# Substitutions in a minibinder against a Virgibacillus SLAP domain-containing protein

The target is a SLAP domain-containing protein from Virgibacillus, and the sequence used may be a single domain of it. Its site combines a helical patch with β-strands and their neighbouring loops.

Target sequence: MQKLKFHPAWERTLSAKDRTQIESIFQDSKLSSEEQIQFTPVWQATNYKKELLITVLIHNTGKTAFTFDNQKMAYTQNGETIAESTFTLPVSIHEQTSMPWTFIFPTGSFSKKETYHSGTLAMKDF

Starting minibinder, 63 residues: NNLTMEEKMEIVLDILEKLKEELEKEGYDVVIRVEAYPDGSSAITLYYYKDGKLAGYLEIVVR

The predicted pose of the binder on its target:
Amino acid sequence: MQKLKFHPAWERTLSAKDRTQIESIFQDSKLSSEEQIQFTPVWQATNYKKELLITVLIHNTGKTAFTFDNQKMAYTQNGETIAESTFTLPVSIHEQTSMPWTFIFPTGSFSKKETYHSGTLAMKDF
Amino acid sequence: NNLTMEEKMEIVLDILEKLKEELEKEGYDVVIRVEAYPDGSSAITLYYYKDGKLAGYLEIVVR
């Protein structure tokens, strides 16, 4: 059975409102058995440093833990890939576990589209 | 040298939570966020606000 877990740092910092929102998004997520790792959008933001912040639920529906190690990732809005980067995360995602996480796309690594407020994060293989 | 990434993040959060408490005593609203950079480092950032406007931030990057 898929479980929602928060990294300890998120547990210490997450507001009750945001926790409730993430729990609701998790409950409504429709997960496929075709892919071990799937993403559900949570938030999109831009910080003071003009970096693109993409918050998602990372779903591992598989039977083994998954580690992001130089994993190529793409962010797509309205059918257009606006950002690509490789990511190594400091955490593993345990089997049958979903976890929220925020990916930072640094300035210069994305095409800014002010008219779009959401998009789709995906892993790109070699 | 012997600290894990998780141990480093805990130390940073302990420090930032103390700063958060002091800023709240001075009337600020404070948010701490945890995010990941492509290179595997984590950003743990304290943002503080007065009257709904960002007054400052402190970012600590953990490697």
């Amino acid at each position: 059975m898929q479980k929602l877990k928060f990294h300890p740092a998120w547990e210490r910092t997450l507001s009750a409102k945001d926790r409730t929102q993430i729990e609701s998004i998790f409950q409504d997520s429709k997960l496929s058995s075709e892919e071990q790792i799937q993403f559900t959008p949570v938030w999109q933001a831009t910080n003071y440093k003009k970096e693109l912040l993409i918050t998602v639920l990372i779903h591992n529906t598989g039977k083994t833990a998954f580690t992001f190690d130089n994993q190529k990732m793409a962010y797509t809005q309205n059918g257009e890939t606006i950002a690509e980067s490789t990511f190594t995360l400091p955490v593993s995602i345990h089997e049958q576990t979903s976890m929220p996480w925020t990916f930072i796309f640094p300035t210069g690594s994305f095409s800014k589209k002010e008219t779009y407020h959401s998009g789709t994060l995906a892993m790109k293989d070699f | 040298n012997n600290l894990t990434m998780e141990e480093k993040m805990e130390i940073v959060l302990d420090i930032l939570e103390k700063l958060k408490e002091e800023l709240e005593k001075e009337g600020y609203d404070v948010v701490i966020r945890v995010e990941a950079y492509p290179d595997g480092s984590s950003a743990i950032t304290l943002y503080y606000y007065k009257d709904g406007k960002l007054a400052g931030y402190l970012e600590i990057v953990v490697r």

In the starting design, the binder's helix lies against target His7, Ala9 and Arg12. Its first strand forms backbone hydrogen bonds with target Thr102 and Ile104, and its third strand reaches target Tyr48 and Lys49. All structures and binding effects described here are computed, not measured. Each mutant is compared with the baseline, the best design up to that point.

## 1. Pro38 to Glu

Changing binder Pro38 to Glu is predicted to be harmful. The proline, in the loop after the first strand, rests against target Phe87 and Pro106 and forms a backbone hydrogen bond with Thr88. The mutant has no reliable modelled position, but a flexible, charged side chain plausibly suits this nonpolar surface poorly.

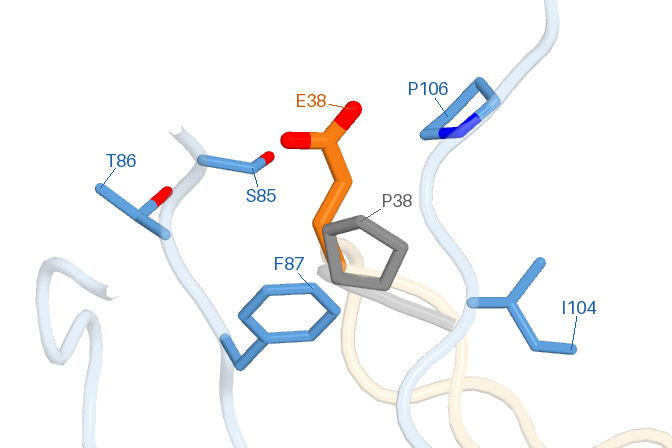
Binder Pro38 to Glu, with the old side chain in gray, the new one in orange and target residues, including Phe87 and Pro106, in blue. Each close-up shows one of several predicted models, with close polar atoms joined by dashes; the description keeps to bonds found in a majority of the models.

## 2. Glu6 to Lys and Glu35 to Lys

Together, binder Glu6 to Lys and Glu35 to Lys are predicted to be harmful. Glu6, in the helix, hydrogen-bonds to target His7, while Glu35, in the first strand, lies against target Thr102 and Ile104. The mutant cannot be placed with confidence, and neither charge reversal can be blamed alone.

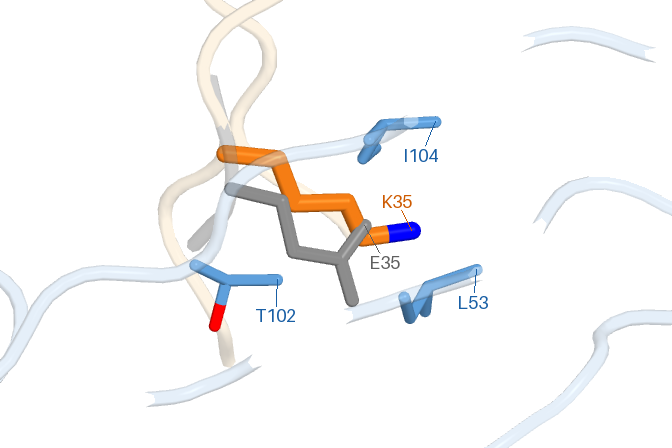
Binder Glu35 to Lys beside target Leu53, Thr102 and Ile104.

## 3. Glu17 to Lys

The prediction for binder Glu17 to Lys is harmful. This helix glutamate forms a salt bridge with target Arg12. Lysine probably turns that attraction into repulsion, although the mutant's arrangement on the target is uncertain.

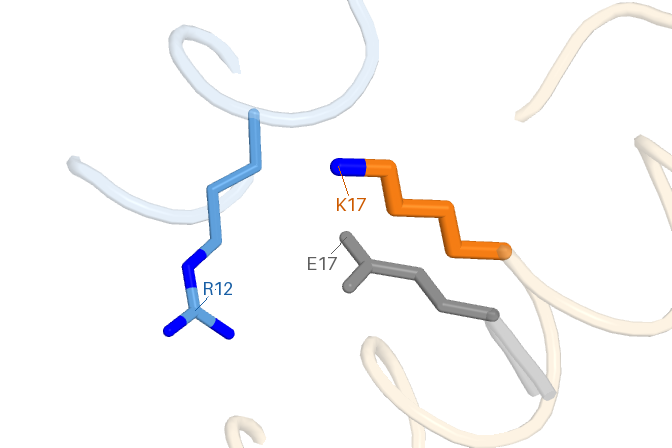
Binder Glu17 to Lys with target Arg12.

## 4. Leu13 to Ile

Binder Leu13 to Ile is predicted to be harmless but brings no advantage, so leucine stays. From the helix, leucine contacts target Ala9 and Arg12. Isoleucine keeps both and adds Thr13, while binder Glu10 gains a salt bridge to Arg12. The position appears to accept either of these similarly sized aliphatic residues.

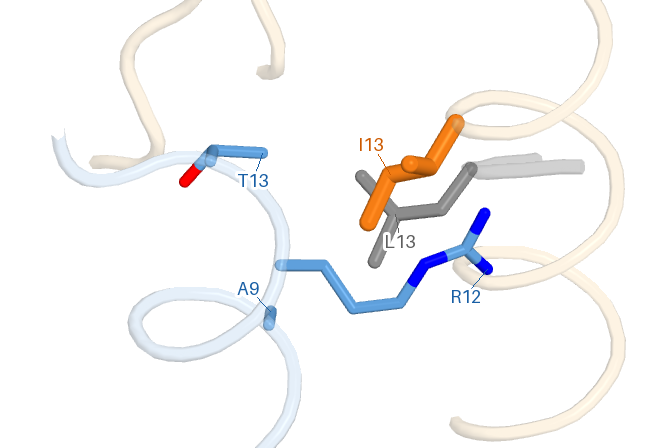
Binder Leu13 to Ile near target Ala9, Arg12 and Thr13.

## 5. Pro38 to Trp

A harmful effect is predicted for binder Pro38 to Trp. No dependable complex emerges to replace the proline's fit against target Phe87 and Pro106. Hydrophobicity alone seems insufficient: tryptophan is much larger and lacks the ring that restrains proline's backbone.

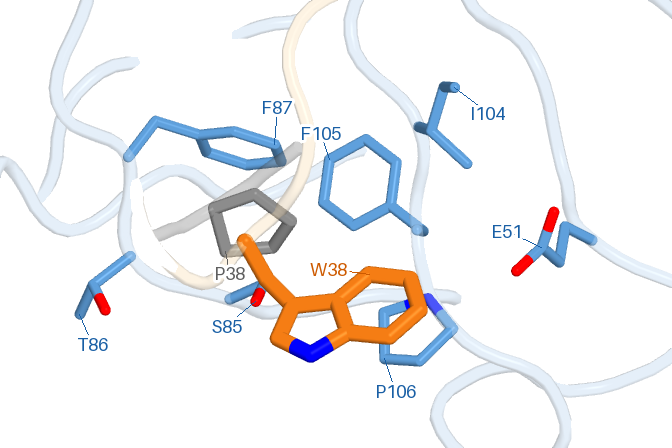
Binder Pro38 to Trp among target residues including Phe87, Phe105 and Pro106.

## 6. Leu13 to Tyr

Binder Leu13 to Tyr is predicted to be harmful. Leucine fits against target Ala9 and Arg12, whereas the tyrosine mutant has no trustworthy placement. Since isoleucine is tolerated, the larger ring or its hydroxyl may be the difficulty.

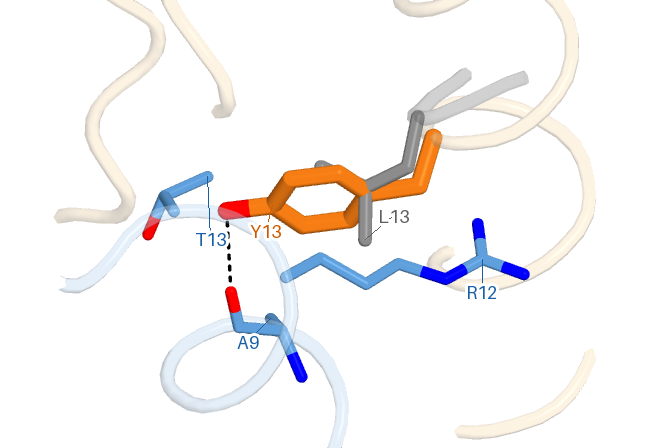
Binder Leu13 to Tyr near target Ala9, Arg12 and Thr13.

## 7. Pro38 to Arg

Changing binder Pro38 to Arg is expected to be harmful. The proline's contacts with target Phe87, Thr88 and Pro106 give way to an uncertain complex. With acidic, aromatic and basic replacements all disfavoured, proline's compact shape and rigidity probably matter more than charge.

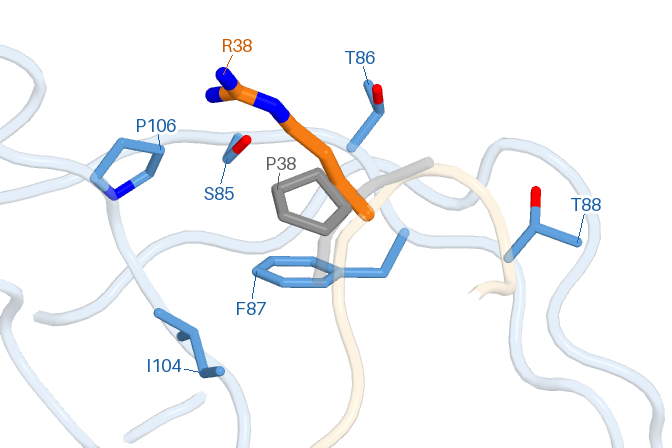
Binder Pro38 to Arg beside target Phe87, Thr88 and Pro106.

## 8. Met9 to Ser and Glu35 to Leu

Binder Met9 to Ser with Glu35 to Leu is predicted to be harmful. In the baseline, helix residue Met9 touches target His7, and Glu35 touches target Thr102 and Ile104. Serine may be too short, or branched leucine may fit badly, but the effects are inseparable and the new contacts are unresolved.

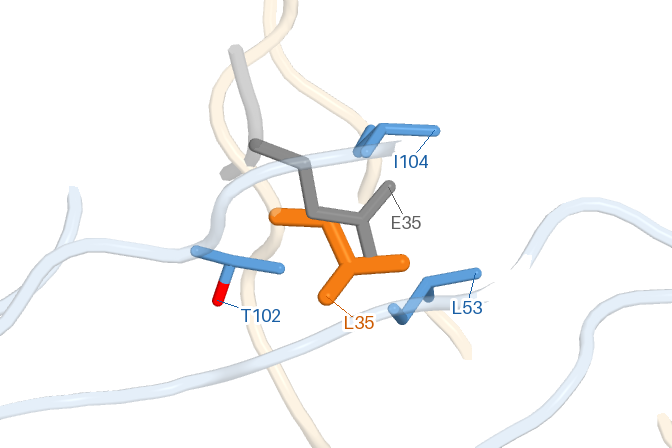
Binder Glu35 to Leu with target Leu53, Thr102 and Ile104.

## 9. Leu13 to Lys

For binder Leu13 to Lys, the computed effect is harmful. No convincing bound arrangement is found. Lysine would replace leucine's nonpolar contact with target Ala9 and Arg12 with a positive charge near that arginine, which fits a preference for medium-sized aliphatic residues here.

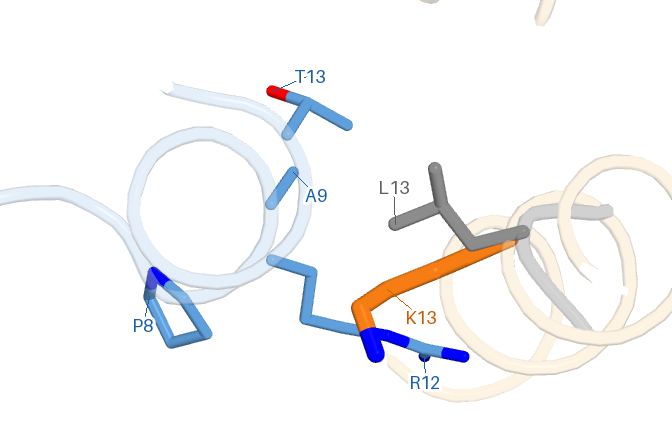
Binder Leu13 to Lys, laid onto the earlier design's pose, with target Pro8, Ala9, Arg12 and Thr13.

## 10. Arg33 to Ala and Tyr37 to Ile

Combining binder Arg33 to Ala and Tyr37 to Ile is predicted to be harmful. Both sit in the first strand, where Arg33 forms a salt bridge with target Asp18, and Tyr37 hydrogen-bonds to target Lys49 and Glu51. Neither new side chain can make such bonds. The mutant's placement is unreliable, and either loss could be responsible.

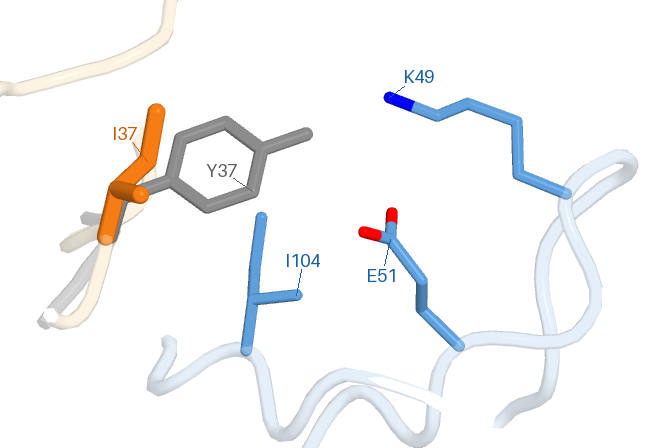
Binder Tyr37 to Ile beside target Lys49, Glu51 and Ile104.

## 11. Ala36 to Ser

Binder Ala36 to Ser is predicted to be very helpful, and the mutant becomes the baseline. In the first strand, alanine lies against target Trp101 and forms backbone hydrogen bonds with Thr102 and Ile104. Serine keeps all of this and adds a hydrogen bond to Trp101. Its small hydroxyl probably satisfies a polar partner without disturbing the strand pairing.

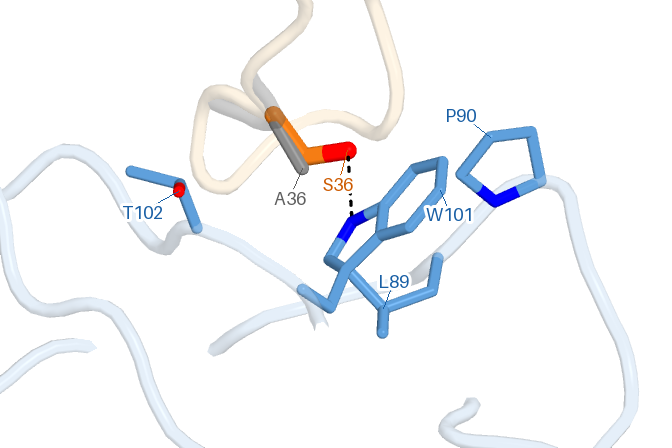
Binder Ala36 to Ser with target Leu89, Pro90, Trp101 and Thr102.

## 12. Glu35 to Ala

A helpful effect is predicted for binder Glu35 to Ala, which is carried forward with Ser36. In the baseline, glutamate contacts target Leu53, Thr102 and Ile104, and alanine retains the latter two. Removing a charge from a largely nonpolar surface may explain the gain. Small size could also matter, but lysine and leucine appear here only alongside other substitutions.

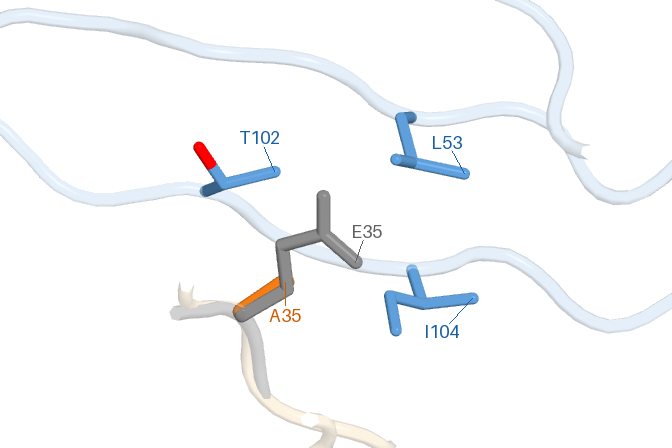
Binder Glu35 to Ala near target Leu53, Thr102 and Ile104.

## 13. Asp39 to Lys

Binder Asp39 to Lys is predicted to be harmful. The loop aspartate only grazes target Thr88, whereas lysine makes a backbone hydrogen bond with Thr86. Despite new contacts elsewhere, binder Pro38 and Gly40 lose their backbone bonds to Thr88, and Ser36 loses its packing against target Trp101. The loop appears to shift into a less favourable pairing.

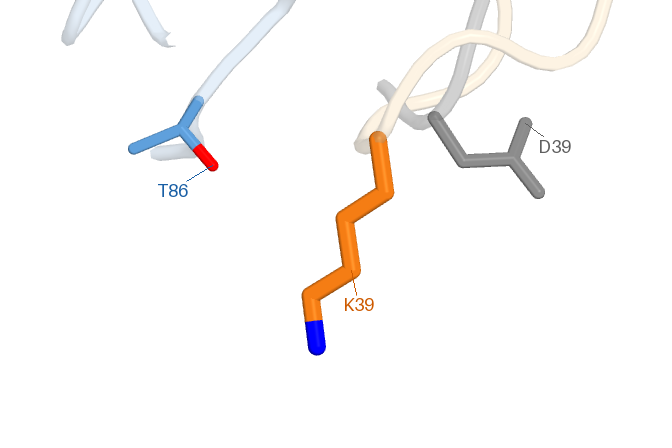
Binder Asp39 to Lys with target Thr86.

## 14. Gly40 to Asp and Glu59 to His

Binder Gly40 to Asp with Glu59 to His is predicted to be very harmful. In the second strand, Asp40 still touches and hydrogen-bonds to target Thr88, but glycine's backbone pairing with it disappears. In the third, His59 stays against target Tyr48 but loses glutamate's hydrogen bond to it and the salt bridge with Lys49. Among other shifts, binder Tyr37 also loses its bond to Lys49. Either substitution could account for the decline.

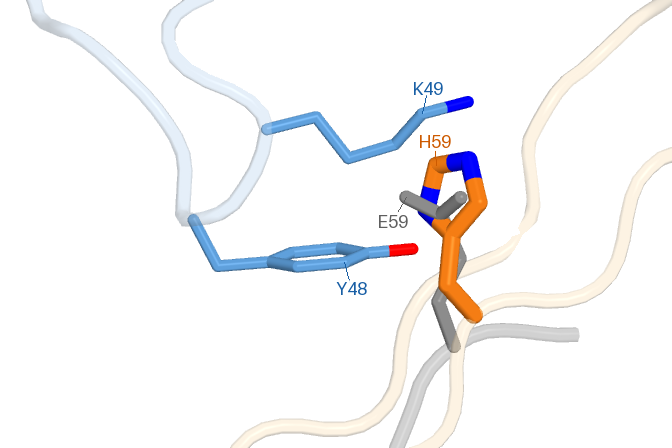
Binder Glu59 to His beside target Tyr48 and Lys49.

## 15. Tyr47 to Phe

The substitution of binder Tyr47 to Phe is computed to be harmful. This second-strand tyrosine just brushes target Asn47 and Tyr48, and phenylalanine makes no consistent contact. The salt bridge from binder Glu10 to target Arg12, present in the current baseline, also disappears. The hydroxyl may be useful, but such light contacts do not clearly explain the result.

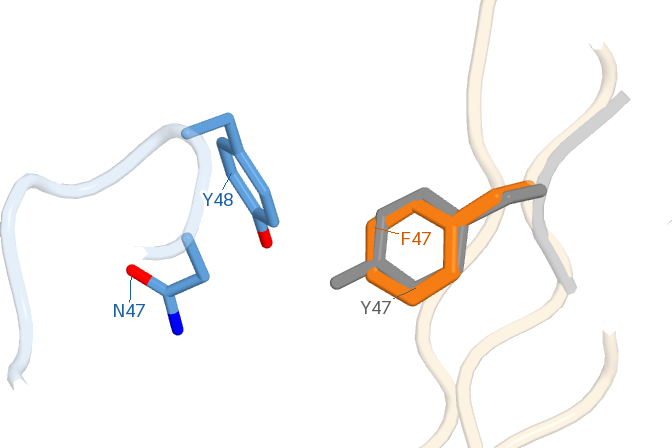
Binder Tyr47 to Phe near target Asn47 and Tyr48.

## 16. Tyr37 to Phe

Changing binder Tyr37 to Phe is predicted to be harmful. The ring still meets target Ile104, but the hydrogen bonds to Lys49 and Glu51 and the packing against Glu51 are lost. Binder Glu10 also loses its bridge to target Arg12. The tyrosine hydroxyl probably helps anchor this strand to the target's charged residues.

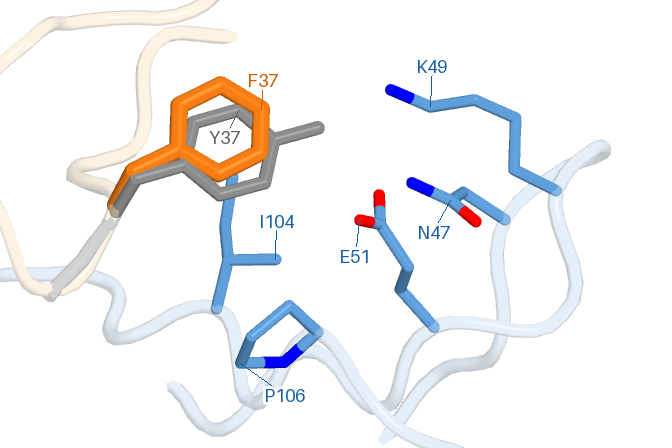
Binder Tyr37 to Phe among target residues including Lys49, Glu51 and Ile104.

## 17. Met5 to Phe and Glu10 to Asp

Together, binder Met5 to Phe and Glu10 to Asp are predicted to be helpful, and both enter the baseline. These helix positions keep their target partners: Phe5 rests on Pro90, and Asp10 forms a salt bridge with Arg12. Binder Val34 loses contact with target Ala9. An aromatic ring may cover the proline better, or a shorter acid may hold the bridge more steadily, but neither effect is isolated.

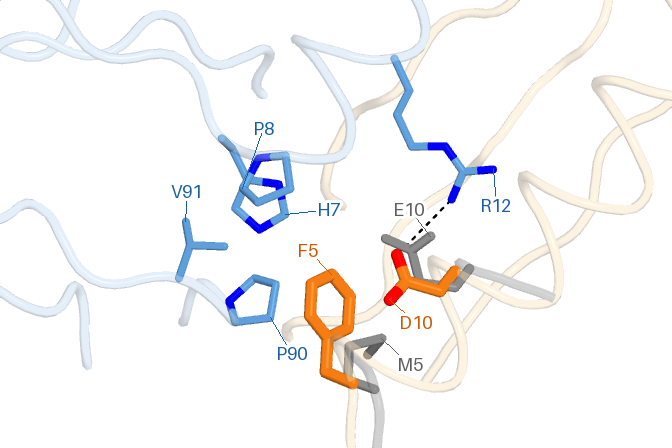
Binder Met5 to Phe and Glu10 to Asp with target residues including Arg12 and Pro90.

## 18. Met9 to Arg and Ala55 to Val

A harmful outcome is predicted for binder Met9 to Arg with Ala55 to Val. Met9 now sits against target Ala9, whereas arginine only skims His7 and Ala9. Position 55, in the third strand, has no persistent target contact either way. Binder Glu6 loses its hydrogen bond to His7, and binder Val34 trades target Trp101 for Ala9. Arginine may loosen the helix's fit, though valine could contribute indirectly.

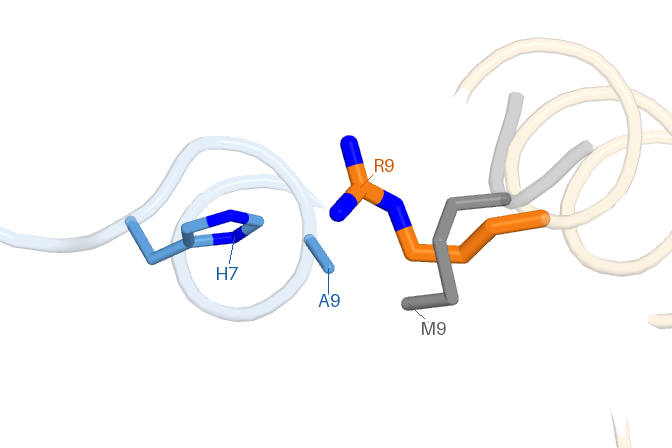
Binder Met9 to Arg beside target His7 and Ala9.

## The final design and the target's preferences

The best design is mutant 17, which carries Met5 to Phe, Glu10 to Asp, Glu35 to Ala and Ala36 to Ser. It is predicted to be far better than the starting design, and its interface is modelled with confidence.

Final sequence: NNLTFEEKMDIVLDILEKLKEELEKEGYDVVIRVASYPDGSSAITLYYYKDGKLAGYLEIVVR

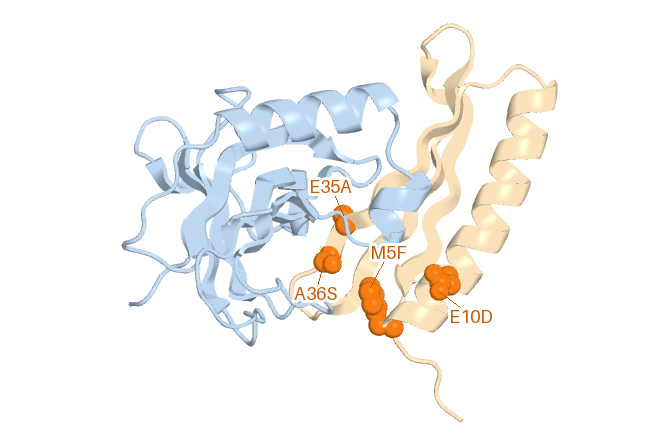
The whole final complex, with the target in pale blue, the binder in pale orange and side chains that differ from the start as orange spheres.

The predictions favour a binder strand paired with target Thr102 and Ile104, carrying a small nonpolar residue at 35, a serine at 36 to hydrogen-bond with target Trp101, and a tyrosine at 37 to reach target Lys49 and Glu51. Binder Pro38 and Gly40 continue the backbone pairing at target Thr88.

On the binder's helix, the favoured design places acids at 10, 14 and 17 around target Arg12, with leucine or isoleucine at 13, methionine at 9, and Phe5 against target Pro90. It also keeps salt bridges from binder Arg33 and Glu59 to target Asp18 and Lys49, although neither is tested alone.

The predictions argue against replacing binder Pro38, placing lysine at 13, 17 or 39, enlarging position 13 to tyrosine, or removing the hydroxyl from Tyr37 or Tyr47.